Side-chain choices for a nanobody against an MTTase N-terminal domain

The starting design is a 122-residue nanobody modelled on a mostly helical surface of its target, the MTTase N-terminal domain of tRNA-2-methylthio-N(6)-dimethylallyladenosine synthase from Syntrophomonas wolfei subsp. wolfei. Every structure and effect on binding described here comes from computation, not experiment.

Target sequence: LKYRILTYGCQMNVRDSETIAGLLEGSGFNQAEDLSEADLIVFNTCSVRHSAENKVYGKLGEIASLKKKRPELLIAFGGCMAQLPEVRQKLKKRGVDVVFGTHNIHELPYLIARAKE

Starting nanobody: QVQLQESGGGLVQPGGSLRLSCAASGFTIINYYMSWVRQAPGEGREWVSSIRRGTDITYYDDSVKGRFTIARDNVKNTLYLLMDSLKSDDTAVYYCTTTMIDTRRKTISLVWGQGTQVTVSS

The two are predicted to dock like this:
């Protein structure tokens, strides 16, 4: 299985993306060369201003449309933006399968497997 | 046949200790991301701790850090959860679980044990 991480925000999010990659590879995932090859796409977001939020939702829309052709594609969405309750509702409606926060990054392999149940 | 079997639960007073065991068969636990998950009555399942495959890197929920220790015995093919300083909030059924990735079939799944009851009560 292949993964791809899309990182939005500050330098702390880059460090979190490295942690996510290590967890996924430690569970048997391999990095995809591009989004079309990924079985799992992970959004790692920071607390963002309105313009950055629009970029995240725009990209999510592009990726959610891929699920129409590839229904096994998993989308995970995390970071600071994912902690807001109103955002979590929007994410589920937009085809996100796994929502995680800054405090539970380490649960991600478990959460992904739960979503496939 | 892949199986996980938990044991070691019981009734214990607050401040007490327990060691849970999870015997695995049909696979070698060092090759898998292994987790403990608990479920209290009327609540959802709550992740407790995990250990990475191939390494001794461990992770803990904040509520159990410093009190619980996850460990692996590769000779016995057994996962452990050492629980110290137990509180009433730790009362739950504790499950051992693993995330299995089959690269050829492109599947992700969870394997669950049957659970062991831990009750912390005075």
């Amino acid at each position: 299985l292949k993964y791809r991480i899309l990182t939005y925000g500050c330098q702390m999010n880059v460090r979190d993306s490295e942690t996510i990659a290590g967890l996924l590879e430690g569970s048997g995932f391999n990095q995809a060369e591009d989004l079309s090859e990924a079985d799992l796409i992970v959004f790692n977001t920071c607390s963002v201003r309105h313009s950055a939020e629009n970029k995240v939702y725009g990209k999510l829309g592009e990726i959610a449309s891929l699920k129409k052709k590839r229904p096994e594609l998993l989308i995970a969405f995390g970071g600071c933006m994912a902690q807001l309750p109103e955002v979590r509702q929007k994410l589920k409606k937009r085809g996100v399968d796994v929502v995680f926060g800054t405090h539970n990054i380490h649960e991600l392999p478990y959460l992904i497997a739960r979503a496939k149940e | 046949q892949v199986q996980l079997q938990e044991s070691g639960g019981g009734l214990v007073q607050p401040g007490g200790s327990l060691r849970l065991s999870c015997a695995a068969s049909g696979f070698t636990i060092i090759n898998y991301y292994m987790s403990w998950v608990r479920q209290a009555p009327g609540e959802g399942r709550e992740w407790v701790s995990s250990i990475r495959r191939g390494t001794d890197i461990t992770y803990y929920d904040d509520s159990v850090k410093g009190r619980f220790t996850i460990a692996r015995d590769n000779v016995k093919n057994t996962l452990y959860l050492l629980m110290d300083s137990l509180k009433s909030d730790d009362t739950a059924v504790y499950y051992c679980t693993t995330t299995m990735i089959d690269t050829r079939r492109k599947t992700i799944s969870l394997v669950w044990g049957q659970g062991t009851q831990v009750t912390v009560s005075s």

Residues are numbered sequentially along each chain, without an antibody scheme. The binder's CDR3 covers target L1, F29 and the stretch from P109 to E117. CDR1 and CDR2 lie by target G22, L23, G26, H106 and P109, while framework residues V37, W47 and W112 gather around target Y110. Each mutant is compared with the parent, meaning the best design so far.

Problem: Binder Y33, in CDR1, rests on target P109 and hydrogen-bonds to the backbone of H106. What does Y33M do?

Solution: The mutant scores below the parent. Methionine keeps the P109 contact but loses the hydrogen bond. Elsewhere, binder T99 loses its bond to the target backbone and R53 gains one, so the cost may reflect a wider shift in fit.

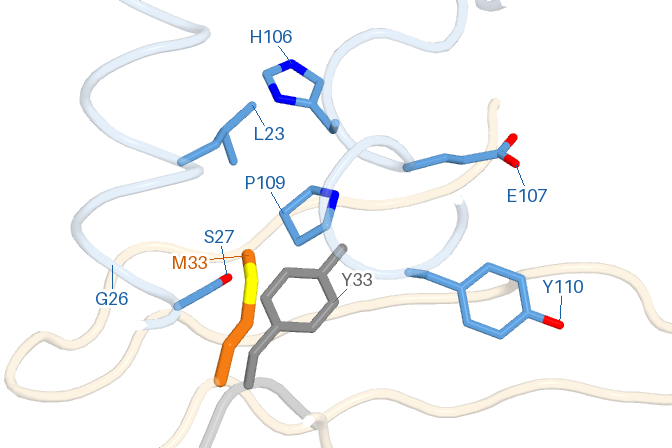
Y33M is shown near target H106 and P109, with the old side chain gray, the new one orange and target residues blue. Each close-up shows one of several predicted models, with close polar atoms joined by dashes; the text counts only contacts that most of the models share.

Problem: How does Y33I, a branched replacement for the same tyrosine, compare with the parent?

Solution: Predicted binding is weaker. Isoleucine touches target P109 without bonding to H106, and binder R53 gains a bond to the target's E25 backbone. In this particular parent, tyrosine seems to fit better than either aliphatic residue.

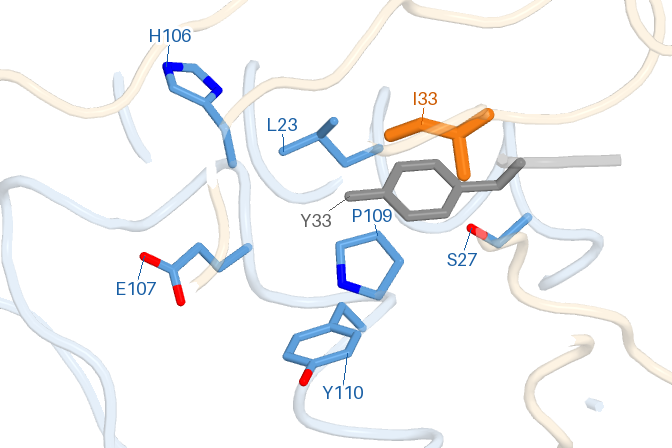
Y33I is shown with target S27, H106 and P109.

Problem: Binder K106, in CDR3, lies against target L1 and forms a salt bridge with D39. What follows from K106V?

Solution: The substitution is predicted to be deleterious. Valine still meets L1 but cannot pair with the aspartate, which probably explains the drop. Binder T99 also loses its bond to the target backbone.

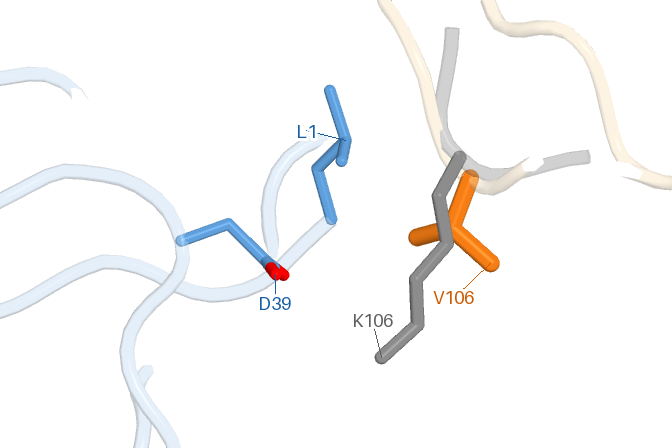
K106V is shown beside target L1 and D39.

Problem: Binder I108, in CDR3, sits among target L1, F29, I112, A113 and K116. How does I108A fare?

Solution: It scores far below the parent, and its placement on the target is uncertain. Alanine is probably too small to fill this largely hydrophobic site.

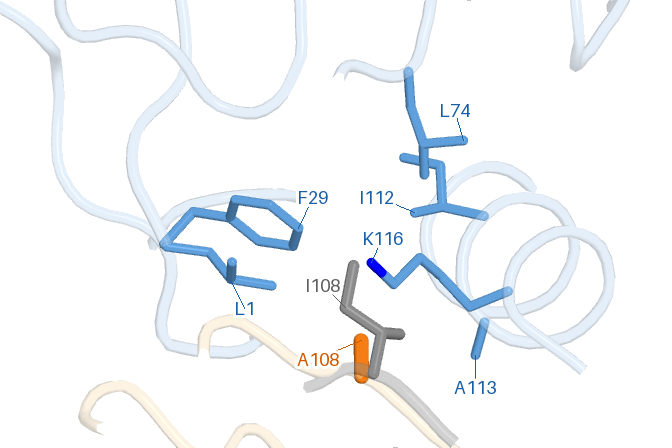
I108A is shown among target L1, F29, I112, A113 and K116.

Problem: What happens when K106Y puts an aromatic ring in place of the binder lysine touching target L1 and D39?

Solution: Predicted binding is weaker. The model is too uncertain to assign new contacts, but tyrosine, like valine, lacks a positive charge to offer D39.

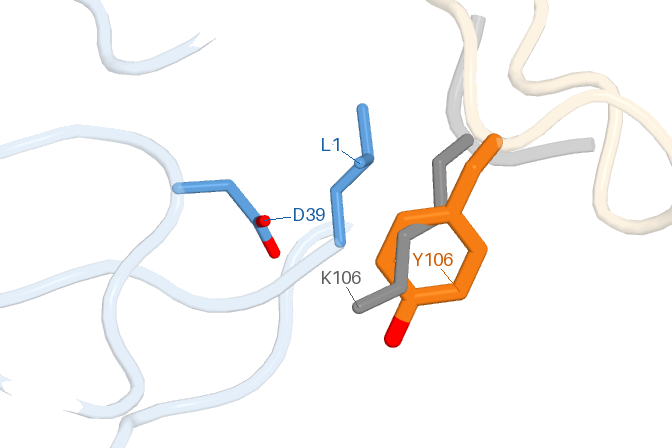
K106Y is shown with target L1 and D39.

Problem: Binder L110, in CDR3, nestles against target Y110, A113, R114 and E117. What is the effect of L110F?

Solution: It is predicted to be strongly deleterious, and no reliable arrangement of the complex emerges. Although still hydrophobic, the rigid ring may be too bulky for the space along this helix.

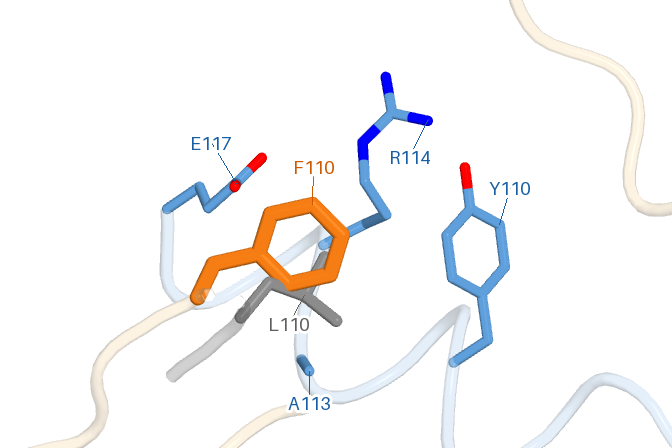
L110F is overlaid on the parent's pose beside target Y110, A113, R114 and E117.

Problem: Binder T97, at the base of CDR3, only grazes target Y110. Where does T97F rank?

Solution: This mutant scores below the parent. Crowding by the larger side chain is plausible, but there is no dependable structure to confirm it.

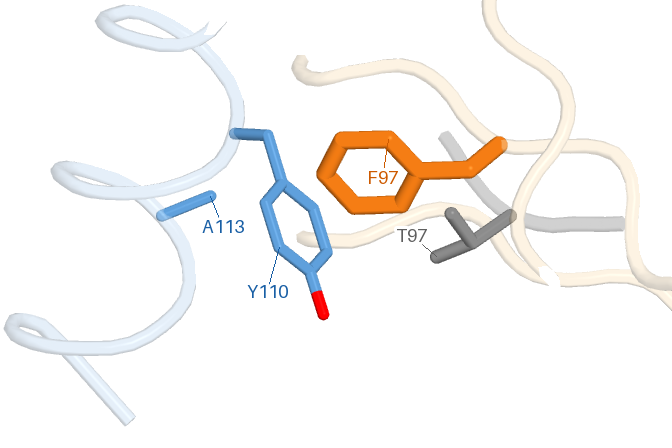
T97F is shown near target Y110 and A113.

Problem: L110D swaps the binder leucine touching target Y110, A113, R114 and E117 for an acid. What results?

Solution: Predicted binding is much weaker, and the mutant cannot be placed with confidence. Aspartate gives up nonpolar surface and may be repelled by E117, despite the nearby positive charge of R114.

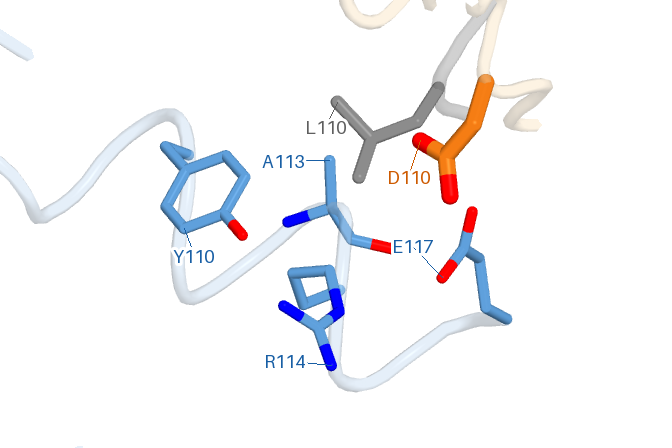
L110D is superimposed on the parent's pose with target Y110, A113, R114 and E117.

Problem: Binder T99, in CDR3, hydrogen-bonds to the backbone of target P109 and touches A113. What does T99I do?

Solution: Predicted binding is stronger, and this mutant becomes the parent. Isoleucine lies against both P109 and A113. That nonpolar fit apparently outweighs losing the threonine's hydrogen bond and another from binder R53 to the target's G26 backbone.

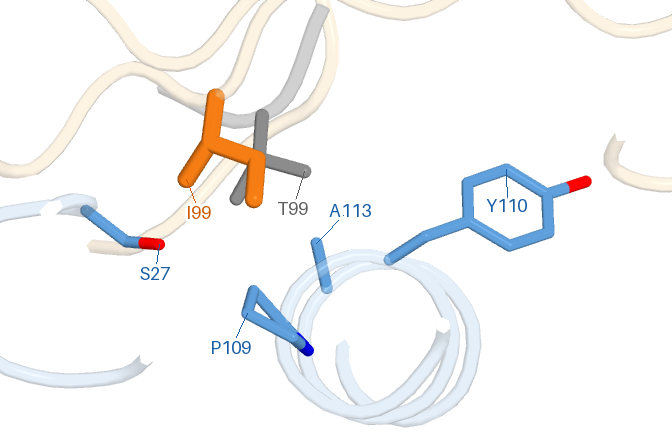
T99I is shown with target P109, Y110 and A113.

Problem: With I99 in place, binder K106 still touches target L1 and pairs with D39. How does K106Y fare here?

Solution: It scores below the new parent. Tyrosine keeps contact with L1 while the salt bridge disappears, supporting the inference that charge matters at this position.

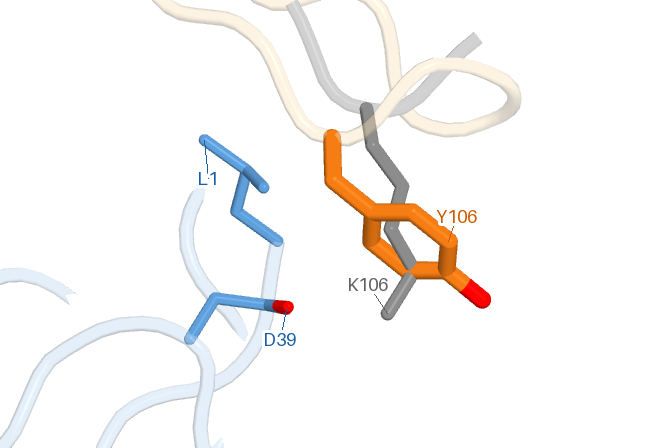
K106Y is shown next to target L1 and D39.

Problem: Binder Y33 now touches target S27 and P109 and bonds to the H106 backbone, while R52, in CDR2, leans on target G22. What do Y33G and R52Q do together?

Solution: The pair is predicted to be neutral and is not kept. Glycine merely brushes target G26, and glutamine skims G22, L23 and G26. The old contacts may matter little in this parent, or the substitutions may offset each other.

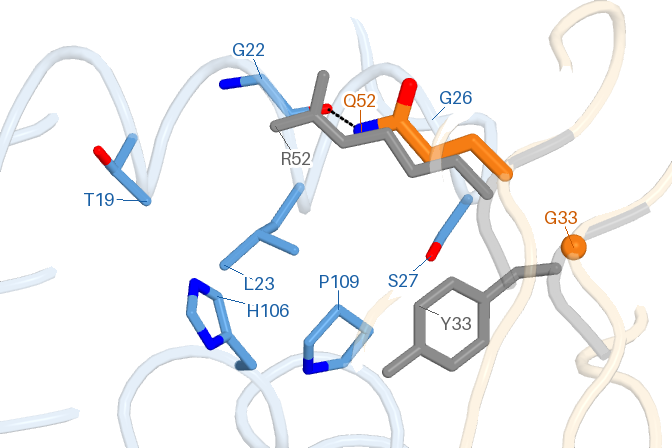
Y33G and R52Q are shown with target G22, L23, G26, H106 and P109.

Problem: Y33F removes the binder hydroxyl that bonds to the backbone of target H106. What is the outcome?

Solution: The mutant scores about level with the parent, which stays. Phenylalanine preserves the contacts with target S27 and P109, suggesting that the hydrogen bond is dispensable here.

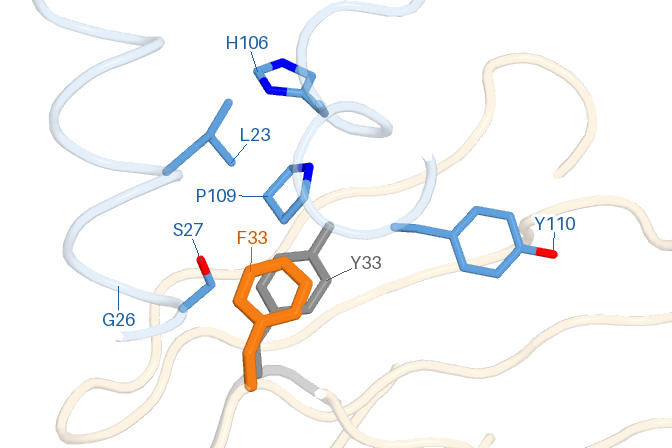
Y33F is shown beside target S27, H106 and P109.

Problem: R52S shortens the binder side chain lying on target G22 and removes its charge. How does it rank?

Solution: It scores above the parent and is carried forward. Serine makes only a glancing contact with target G26, but binder R53 now reaches target G28. The smaller residue may let CDR2 settle more comfortably.

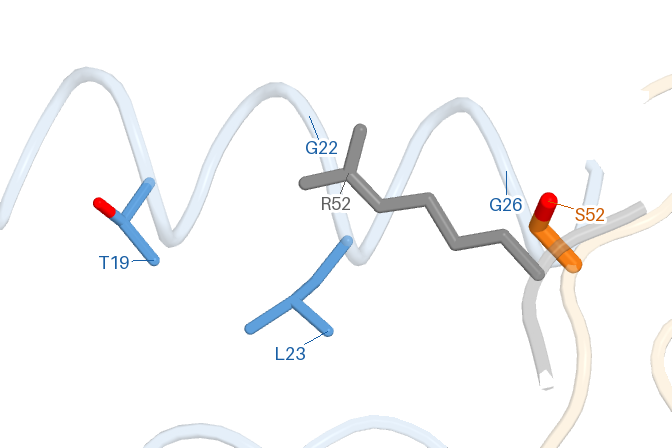
R52S is shown near target G22, L23 and G26.

Problem: In this parent, binder Y33 rests on target S27 and P109, and its CDR1 neighbour M34 has no consistent target contact. What comes of combining Y33M and M34S?

Solution: The pair is predicted to be beneficial, and both substitutions join the parent. M33 spans target G26, S27 and P109, while S34 makes no lasting contact. Binder T97 now presses on target Y110, and binder D61 is no longer close to the like-charged target E107. Y33M alone scores below the starting design, so the difference may lie in M34S, the intervening substitutions or both; neither member of the pair can take sole credit.

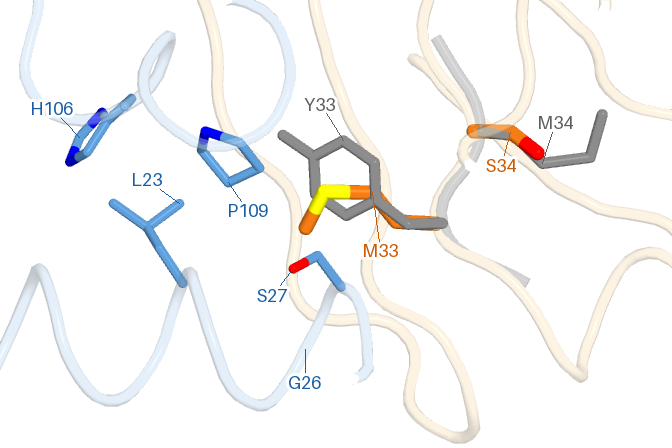
Y33M and M34S are shown with target G26, S27 and P109.

Problem: In CDR3, binder T103 lightly touches target L1, and L110 lies against target A113, R114 and E117. What do T103V and L110K do together?

Solution: Predicted binding is far weaker, with no trustworthy placement of the binder. L110K is the likelier cause, given the other results at that position and the positive charge of target R114, but this mutant does not isolate it.

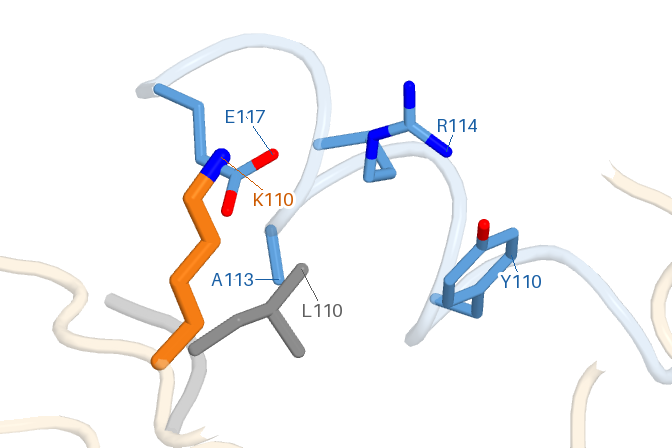
L110K is laid over the parent's pose near target Y110, A113, R114 and E117.

Problem: Binder T107, in CDR3, has only marginal contact with target L1. What does T107S change?

Solution: Predicted binding is essentially unchanged, and the parent stays. Serine is just as peripheral, so the threonine's methyl group probably contributes little.

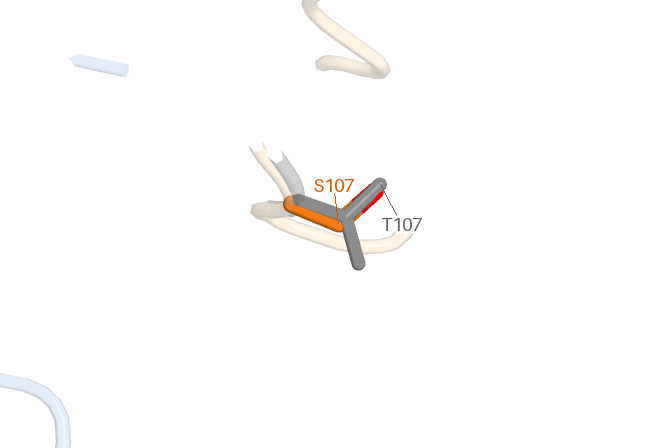
T107S is shown with no target residue close enough to draw.

Problem: Binder M33 covers target G26, S27 and P109. How does M33T, a shorter and more polar choice, fare?

Solution: It scores below the parent. Threonine touches S27 and hydrogen-bonds to it and to the G26 backbone, but loses P109. Binder R53 gains contact with target S27 yet loses its bond to the E25 backbone, binder S52 draws away from G26, and binder D61 again approaches target E107. The new hydrogen bonds apparently do not repay this rearrangement.

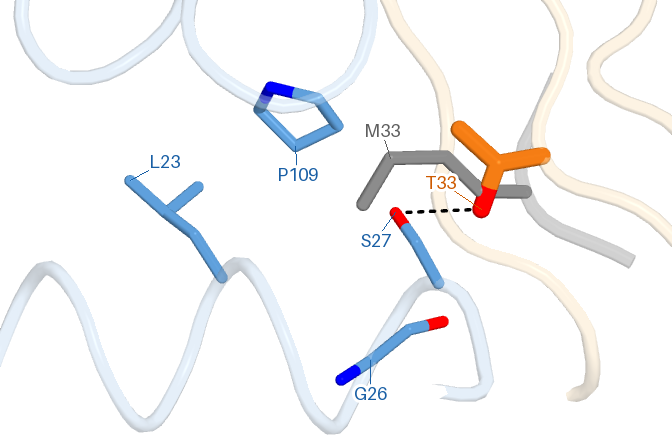
M33T is shown beside target G26, S27 and P109.

Problem: T107M puts a long, nonpolar side chain where the binder's threonine grazes target L1. What is its effect?

Solution: The substitution is predicted to be neutral and is not kept. Methionine scarcely reaches L1 either, consistent with a position at the edge of the interface.

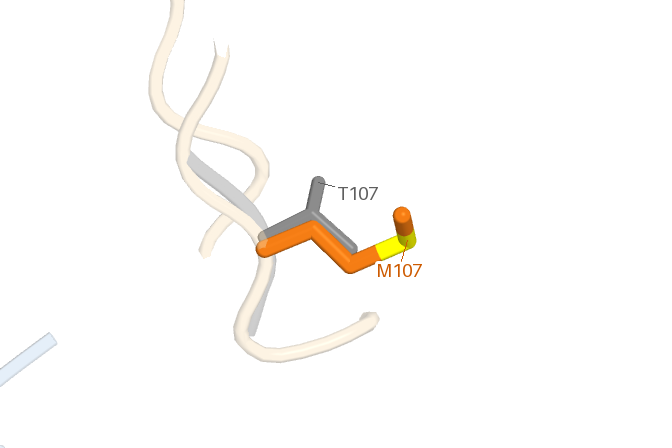
T107M is shown without target residues, none being near enough to draw.

The best design overall carries Y33M, M34S, R52S and T99I. It scores far above the starting design, and its interface is predicted with confidence.

Final nanobody: QVQLQESGGGLVQPGGSLRLSCAASGFTIINYMSSWVRQAPGEGREWVSSISRGTDITYYDDSVKGRFTIARDNVKNTLYLLMDSLKSDDTAVYYCTTIMIDTRRKTISLVWGQGTQVTVSS

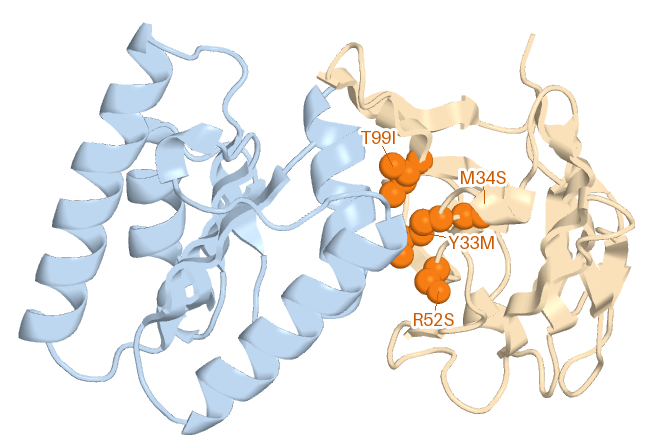
The whole final complex is shown with the target pale blue, the binder pale orange and the side chains that differ from the start as orange spheres.

Against this target, the predictions favor a hydrophobic CDR3 with closely fitted side chains. Binder I108 fills the site by target L1, F29 and A113, binder L110 lies along target A113, R114 and E117, and isoleucine at binder position 99 covers target P109 and A113. They also favor lysine at binder position 106, opposite target D39. Framework V37, W47 and W112 surround target Y110 in the model, though no mutant tests them.

Near target G26, the predictions favor a small serine at binder position 52 and, in that setting, M33 paired with S34. Preferences at binder position 33 depend on the rest of the design, and extra hydrogen bonds there are no guarantee of stronger predicted binding. Binder position 107 tolerates both smaller and longer side chains. The binder changes to avoid, by these predictions, are shrinking I108, putting a ring or a charge at 110, placing a bulky aromatic at 97 and removing the positive charge at 106.